# Mutating an antibody Fv against TorD

The target was the chaperone protein TorD from Ferrimonas balearica: MDEQEIREEVALAERRATLYWWFASMLCRELDSDQLNTLCSESGRVLLDALAEEPSLAPGCQKLRRALAGVQVLATPQLELAADYATAFLGDHLGSAPPYASVYVEPGGMMFQHPHQQMVQWLQQWQLAVSFDGNEPADHFAIMLDLMGNLVLKGVDSPEAQSAQSALLAEMLPPMRRWVTQCQRQPGFYAALAELLLAFVSLDQTLIEGEFSLAQ

The starting Fv, with each chain numbered sequentially: VH: QVQLVQSGAEVKKPGSSVKVSCKASGYTFTDYDIHWVRQAPGQGLEWMGIISPYSGRTYYNQRFKGRVTITADESTSTAYMELSSLRSEDTAVYYCARDEGYGPHFDYWGQGTLVTVSS VL: DIVMTQTPLSLSVTPGQPASISCRSSQSLLYRDGKTYLHWYLQKPGQSPQLLIYKVSNRFSGVPDRFSGSGSGTDFTLKISRVEAEDVGVYYCMQATHYPFTFGQGTKLEIK

Predicted starting complex, target first:
């Protein structure tokens, strides 16, 4: 490749990795006040406007803006988002959607199943740190997104990392579709974030595989 | 609103097969697993197996040793349980039950289907 | 297979009085995620089973607060603080920590 093509490939990989890591940071725990302020600021607006230029991402961006606007009229917006996070992801009853792949692909919905085992192997293969304690399942979607960002950057110089991107997407997307459907039982900021995330990952899969976004 | 409606009672001869249907309504069929549980007359409950309609994956109680086949048809929102090589001890009420997820528990049950196996 | 043993197998209770049903498993029901998949069902006469309690102590939607579950490891208890006429039926514990899933023998509750 000539020098300009290499620069363009690196720039694209950096933008993709940045988005994967942004979604991971938004999902791994409830937003703190700094993250909420940034998202509600001009820079957050510009980010969502840029994402919404892609037609498949626009509905999720719109829902996320409405959820942010709805929270900002409340007395304690950050605490309302923390409550939304807990209701959406931390319950162990009908209204919750735990963000772990095992829950959505294995019969019985148990954690620590095949997707967890596969993620442990990939994190070891790519020499990446696991979560902060040994009880956290490695198939948390935030961990999968973080791995994907790393594989995107490594893929510039590594055919193995390029192939690993496709393999990780194949493991992540089927359970993520079910997870996003479950999130819609509790409409709000995190349900909108999950919808936008699925649209982004689905679009990225199409682009990686050389497929153009098709009218569906 | 969630309903699981099963097919009607059946009388079968030993050695034959039975296929019981379980039609789901009031929810997105592929979002929840379906289990089959039976109850012999005057007796307790026995778990037979599970299907995840989204993936088609199944797990069976080994006690039935390949006599049970559980399937799902997404287009009709219907799960099926087929029990082959029927014996008189297979006389029971057969239930389908929906699994809410997050560690399997059965939140909604079908009305039951009596299968009588007699010579 | 995990054996689930219920005691007593039969109960006769005066209305308004408490009832307690024990369920013991042949192995621990604690899963590596820190949760215990032990559930309680009621089968009223002529009806399908219905969920009462899931994961030891969580009441299912619509279940009265006179029902409570407790326990850990291998020993579990369902309590009814004040038995009412509609509580008549057979109570089953079930474990879903280990395949195949297994039920206790059932405890028949009758009103005196």
């Amino acid at each position: 490749m000539d020098e300009q093509e290499i620069r363009e490939e690196v720039a694209l990989a950096e933008r993709r990795a940045t988005l994967y890591w942004w979604f991971a940071s938004m999902l791994c725990r409830e937003l703190d006040s700094d993250q909420l302020n940034t998202l509600c600021s001009e820079s957050g607006r510009v980010l969502l406007d840029a994402l919404a230029e892609e037609p498949s991402l626009a509905p999720g961006c719109q829902k996320l803006r409405r959820a942010l606007a709805g929270v900002q009229v409340l007395a304690t917006p950050q605490l309302e988002l923390a409550a939304d996070y807990a209701t959406a992801f931390l319950g162990d009853h009908l209204g919750s959607a735990p963000p772990y792949a095992s829950v959505y692909v294995e019969p019985g919905g148990m954690m620590f199943q095949h997707p967890h085992q596969q993620m442990v192997q990939w994190l070891q293969q790519w020499q990446l740190a696991v979560s902060f304690d040994g009880n956290e399942p490695a198939d948390h979607f935030a961990i999968m997104l973080d791995l994907m960002g790393n594989l995107v950057l490594k893929g510039v110089d590594s055919p193995e990392a390029q192939s690993a991107q496709s393999a990780l997407l194949a493991e992540m997307l089927p359970p993520m579709r079910r997870w996003v459907t479950q999130c819609q039982r509790q409409p709000g900021f995190y349900a909108a974030l999950a919808e936008l995330l699925l649209a982004f990952v689905s679009l990225d899969q199409t682009l990686i595989e050389g497929e153009f976004s098709l009218a569906q | 609103q969630v309903q699981l409606v099963q097919s009607g009672a059946e009388v079968k001869k030993p050695g034959s097969s039975v296929k019981v249907s379980c039609k789901a309504s009031g929810y997105t069929f592929t979002d929840y697993d379906i289990h089959w549980v039976r109850q012999a007359p005057g007796q307790g409950l026995e778990w037979m197996g599970i299907i995840s309609p989204y993936s088609g994956r199944t797990y069976y109680n080994q006690r039935f040793k390949g006599r049970v086949t559980i399937t799902a048809d997404e287009s009709t929102s219907t799960a099926y349980m087929e029990l082959s090589s029927l014996r008189s001890e297979d006389t029971a009420v057969y239930y389908c039950a929906r699994d809410e997820g997050y560690g399997p528990h059965f939140d909604y049950w079908g009305q039951g289907t009596l299968v009588t196996v007699s010579s | 297979d995990i054996v689930m043993t219920q005691t007593p197998l039969s109960l006769s209770v005066t209305p308004g009085q408490p009832a307690s049903i024990s369920c013991r498993s042949s192995q621990s029901l604690l899963y590596r995620d820190g949760k215990t998949y032990l559930h309680w069902y009621l089968q009223k006469p002529g009806q399908s089973p219905q969920l009462l309690i899931y994961k030891v102590s969580n009441r299912f939607s619509g279940v009265p607060d006179r029902f409570s579950g407790s326990g850990s490891g291998t020993d579990f208890t369902l309590k009814i603080s004040r038995v009412e006429a509609e509580d008549v039926g057979v109570y089953y514990c079930m474990q879903a920590t280990h395949y195949p899933f297994t039920f206790g023998q059932g405890t028949k509750l009758e009103i005196k």

No binding was measured; every structure and outcome here is a computed prediction.

1. The first candidate was heavy Tyr54Trp + light Tyr31Asp. The starting Fv had no reliable placement on TorD, so neither tyrosine had assignable contacts. Predicted affinity stood level with the parent's, and equally poor. The candidate could not be placed either, and the parent stayed.

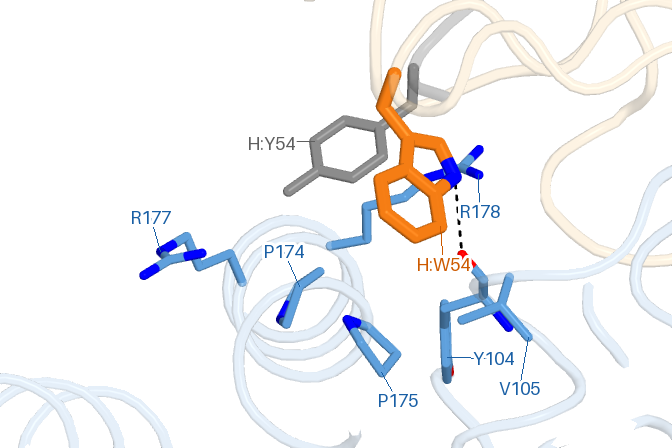
Heavy Tyr54Trp with target Val105, Pro174 and Arg178, showing the old side chain in gray, the new in orange and target residues in blue. Each close-up shows one of several predicted models, with close polar atoms joined by dashes; only those that persist from model to model count as bonds in the text.

2. Heavy Asp31Glu + heavy Glu100Arg changed CDR-H1 and CDR-H3, again with no known contacts beforehand. With these mutations, the Fv was predicted to grip TorD better, and it became the parent. Heavy Glu31 made a backbone hydrogen bond to target Arg178. Heavy Arg100 hydrogen-bonded to and lay against target Gln182, although near the like charge of target Arg185. Either mutation may have settled the pose.

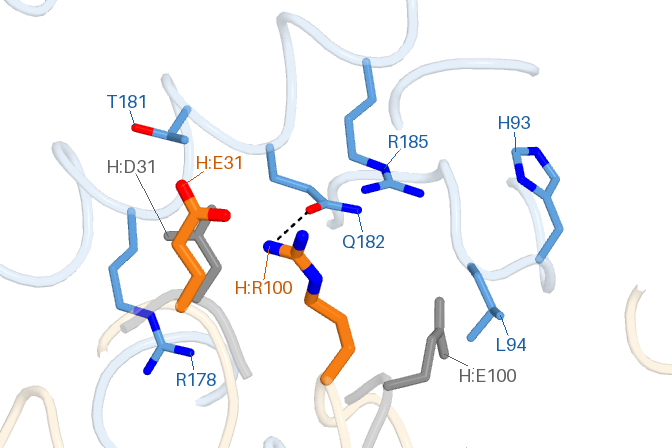
Heavy Asp31Glu + heavy Glu100Arg with target Arg178, Gln182 and Arg185.

3. Next came heavy Glu31Asp + light Thr97Leu + light His98Gln. Heavy Glu31 bonded to target Arg178; in CDR-L3, Thr97 grazed target Met110 and His98 had no lasting contact. TorD was predicted to find this a far looser partner. No dependable pose remained to show which mutation was responsible.

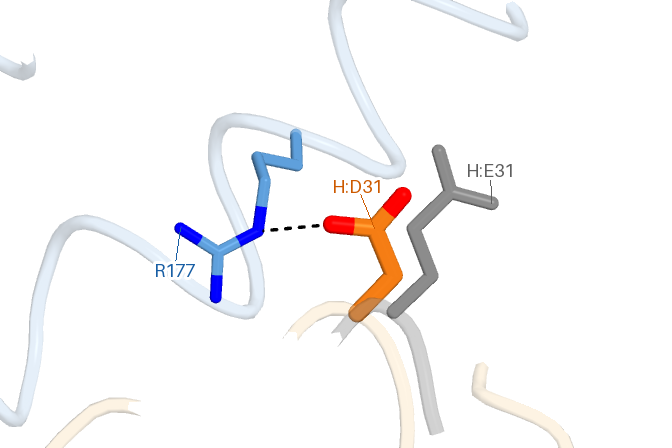
Heavy Glu31Asp with target Arg177, the parent overlaid on the new pose.

4. Heavy Glu31Asp + heavy Tyr54Trp altered two neighbors of target Arg178. Tyr54, in CDR-H2, also rested on target Pro174 and hydrogen-bonded to its backbone. In silico, affinity declined sharply relative to the parent, and the placement became uncertain. Tryptophan is bulkier and lacks tyrosine's hydroxyl, which might matter, but its effect was not isolated.

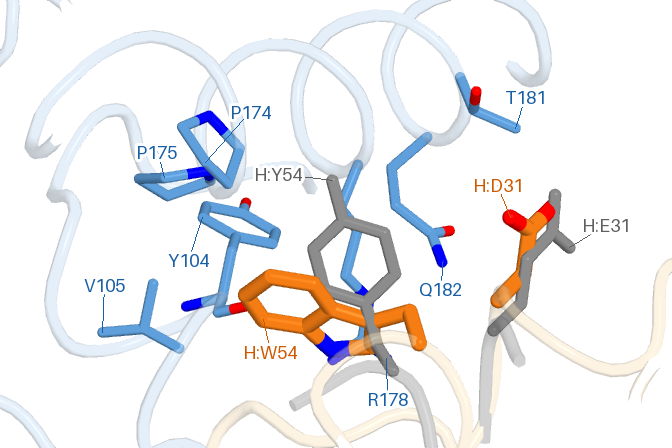
Heavy Glu31Asp + heavy Tyr54Trp with target Val105, Pro174 and Arg178.

5. In heavy Asp33Asn + heavy Ser55Phe + light Asp33Ile, the two original heavy residues hydrogen-bonded to the backbones of target Gly108 and Val105, respectively. Light Asp33 brushed target Met111 and Phe112. Predicted affinity stood far below the parent's, with no trustworthy pose. Disturbing two small backbone-binding side chains was a plausible cause.

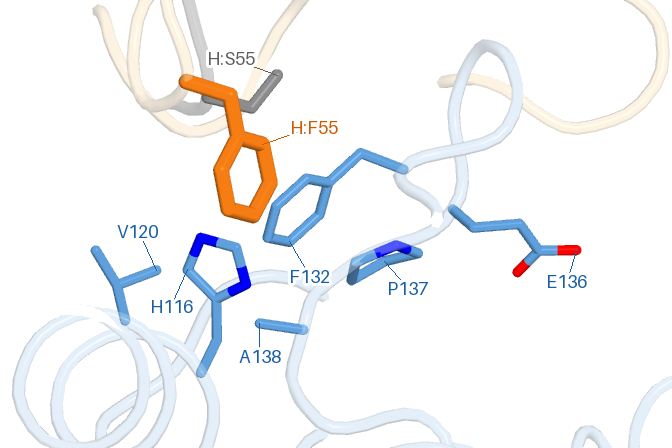
Heavy Ser55Phe with target His116, Phe132 and Pro137, the parent overlaid on the new pose.

6. Heavy Thr30Asp + heavy Glu31Asp + heavy Ser52Thr replaced two residues beside target Arg178 and a CDR-H2 serine nestled against target Pro107. With these mutations, the modelled grip was worse. The pose was too uncertain for contacts to explain why, and candidate 2 remained the parent.

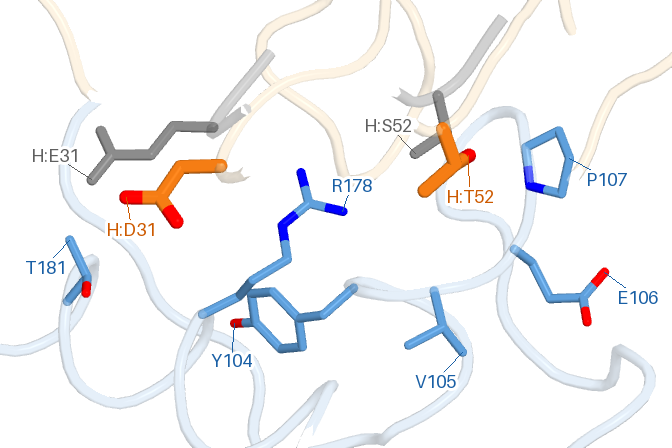
Heavy Glu31Asp + heavy Ser52Thr with target Pro107 and Arg178.

7. Heavy Glu31Asp + heavy Thr58Lys + heavy Arg100Leu followed. Heavy Glu31 bonded to target Arg178, heavy Thr58 skimmed target Pro107, and heavy Arg100 held target Gln182. TorD was predicted to find this a tighter partner, and it became the parent. Heavy Asp31 kept the backbone bond, so aspartate was tolerable here, and heavy Lys58 still only skimmed the proline. Heavy Leu100 lightly touched target His93 and Leu94. CDR-H2 gained packing on target Val105 and His114, though light Lys55 lost its salt bridge to target Asp92. Relieving repulsion with target Arg185 may have helped, but the three mutations came together.

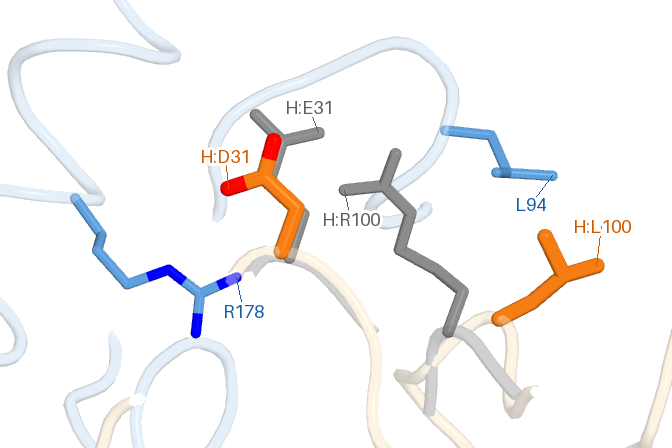
Heavy Glu31Asp + heavy Arg100Leu with target Leu94 and Arg178, the parent overlaid on the new pose.

8. Heavy Ser52Met + light Ala96Trp enlarged two small residues, the first against target Pro107, the second just reaching target Met110. In silico, affinity declined steeply. The methionine packed along target Val105 to Pro107 and the tryptophan against target Gly108, but the pose moved. Heavy Asp33 and Tyr54 lost their hydrogen bonds to the target backbone. The extra bulk probably pushed the Fv out of register.

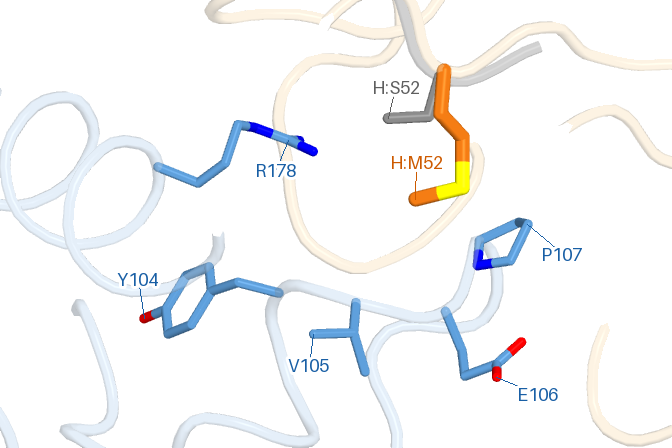
Heavy Ser52Met with target Val105, Glu106 and Pro107, the parent overlaid on the new pose.

9. In heavy Thr30Lys + heavy Tyr59Met, the old threonine grazed target Arg178, while the CDR-H2 tyrosine covered target Glu106 and Pro107 and hydrogen-bonded to the glutamate. Predicted affinity stood below the parent's. Heavy Met59 made no steady contact, and other CDR-H2 packing fell away, although polar contacts appeared elsewhere. Losing the ring and hydroxyl seemed the likelier cause.

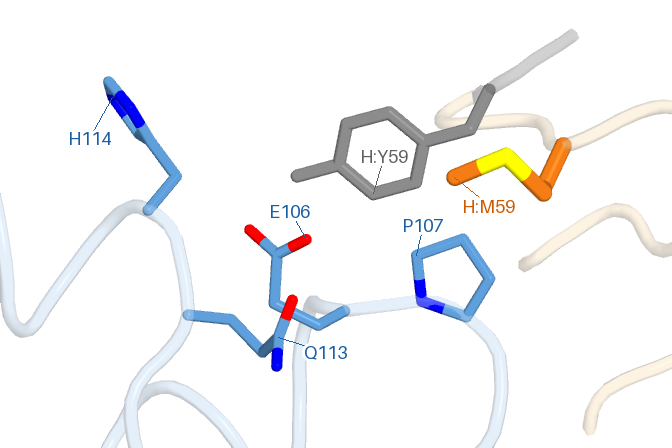
Heavy Tyr59Met with target Glu106 and Pro107.

10. Next was heavy Ser52Thr + heavy Leu100Tyr + heavy Tyr102Arg. The serine sat on target Pro107, and the leucine brushed target His93 and Leu94. Heavy Tyr102 lay against target His93 and Val103 and paired backbones with target Gly108. The Fv was predicted to grip slightly better and became the parent. Heavy Thr52 made only glancing contacts, while heavy Tyr100 packed against target Leu94 and bonded to its backbone. Heavy Arg102 hydrogen-bonded to the backbones of target His93 and Ser96 and the side chains of Ser96 and Gln182. Light Lys55 regained its salt bridge. The added CDR-H3 hydrogen bonds may explain the small gain.

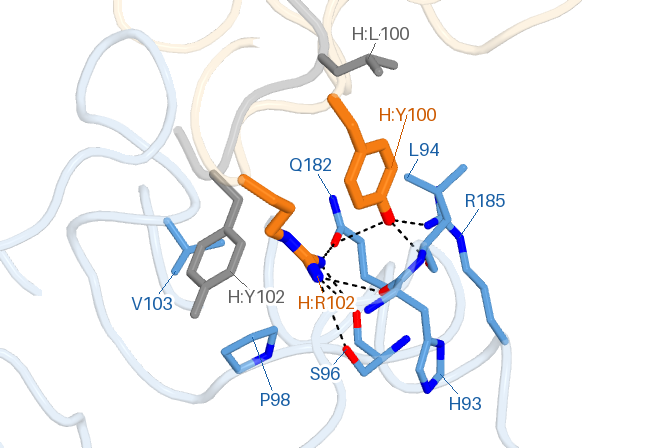
Heavy Leu100Tyr + heavy Tyr102Arg with target His93, Leu94, Ser96 and Gln182.

11. Heavy Thr30Asp + heavy Tyr100Leu replaced the threonine grazing target Arg178 and the tyrosine holding target Leu94. TorD was predicted to find this an essentially unchanged partner, so the parent stayed. Heavy Asp30 made a backbone hydrogen bond to that arginine, and heavy Leu100 kept the packing without the tyrosine's hydrogen bond. Either that bond mattered little or the changes offset each other.

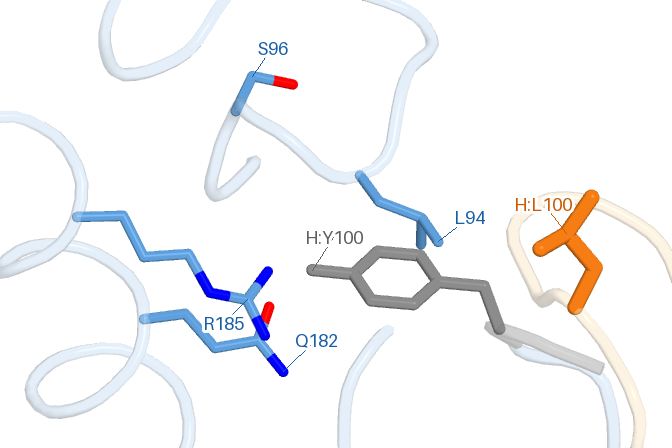
Heavy Tyr100Leu with target Leu94, Gln182 and Arg185.

12. Heavy Thr30Asp + heavy Thr52Ser + light His98Lys changed two threonines that brushed target Arg178 and the Val105 to Gly108 stretch, plus a histidine with no steady contact. In silico, affinity was on par with the parent, which was kept. Heavy Asp30 bonded to target Arg178, heavy Ser52 packed against target Pro107, and light Lys98 stayed unengaged. Serine and threonine both appeared small enough for heavy position 52.

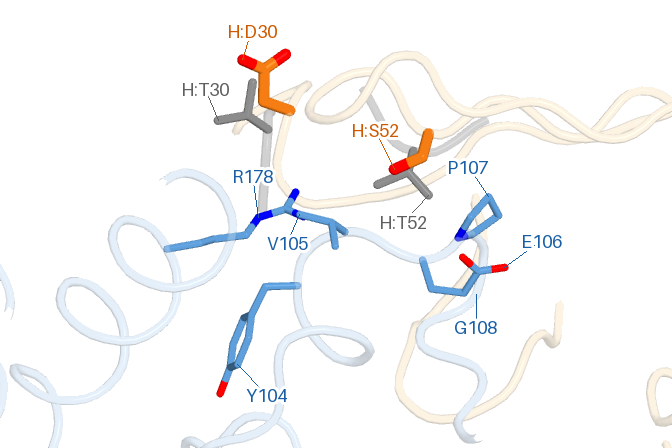
Heavy Thr30Asp + heavy Thr52Ser with target Pro107 and Arg178.

13. Heavy Thr30Asp + heavy Thr52Ser + light His39Asn altered the same threonines and a CDR-L1 histidine lacking any regular target contact. Predicted affinity stood about level, leaving the parent in place. Heavy Ser52 again met target Pro107, heavy Asp30 only grazed target Arg178, and light Asn39 found no partner. Among other shifts, heavy Arg57 traded its salt bridge with target Glu106 for a bond to the backbone of target Val105, apparently at little net cost.

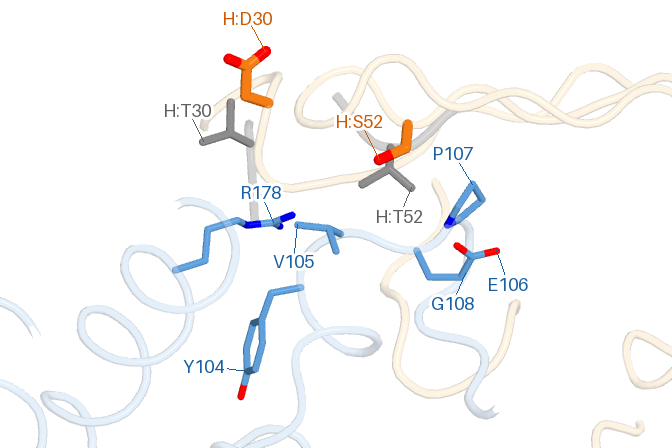
Heavy Thr30Asp + heavy Thr52Ser with target Val105, Glu106, Pro107 and Arg178.

14. Heavy Tyr27Phe + heavy Thr30Asp + heavy Thr52Ser changed those lightly engaged threonines and a CDR-H1 tyrosine without steady target contact. The modelled grip was about the same, and the parent stayed. Heavy Phe27 remained unengaged, while heavy Asp30 and Ser52 behaved as in candidate 13. Heavy Tyr100 lost its hydrogen bond and light Lys35 its salt bridge to target Asp92, suggesting neither was decisive.

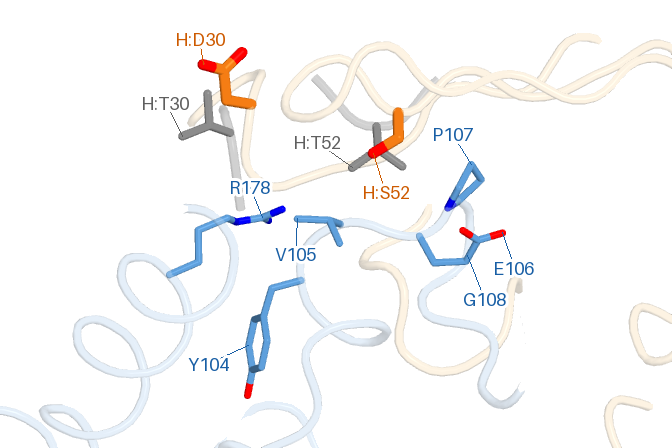
Heavy Thr30Asp + heavy Thr52Ser with target Pro107, Gly108 and Arg178.

Candidate 10 was the best overall, predicted to bind far better than the start, with moderate confidence in its interface. Its net changes were heavy Ser52Thr + heavy Thr58Lys + heavy Glu100Tyr + heavy Tyr102Arg.

Its sequence: VH: QVQLVQSGAEVKKPGSSVKVSCKASGYTFTDYDIHWVRQAPGQGLEWMGIITPYSGRKYYNQRFKGRVTITADESTSTAYMELSSLRSEDTAVYYCARDYGRGPHFDYWGQGTLVTVSS VL: DIVMTQTPLSLSVTPGQPASISCRSSQSLLYRDGKTYLHWYLQKPGQSPQLLIYKVSNRFSGVPDRFSGSGSGTDFTLKISRVEAEDVGVYYCMQATHYPFTFGQGTKLEIK

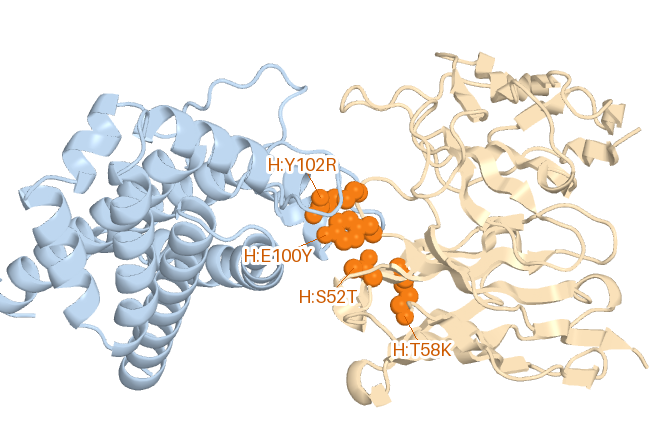
The final complex, with TorD pale blue, the Fv pale orange and side chains that differ from the start as orange spheres.

The predictions favored a close fit around the target's Val105 to Met110 stretch. That meant tyrosines at heavy 54 and 59 for packing and hydrogen bonding, small polar residues at heavy 33, 52 and 55, and heavy Arg57 opposite target Glu106. In CDR-H3, they favored Gly101 and Gly103 pairing with the target backbone, uncharged leucine or tyrosine at 100 beside target Leu94, and, tentatively, arginine at 102.

Around that core, heavy Asp31 paired with target Arg178, light Tyr31, Arg32 and Tyr37 covered target Met110 to Phe112, and light Lys35 and Lys55 met target Asp92. The predictions disfavored candidates with bulky replacements at heavy 52, 54 or 55 or light 96, or without heavy Tyr59, though none of those mutations was tested alone.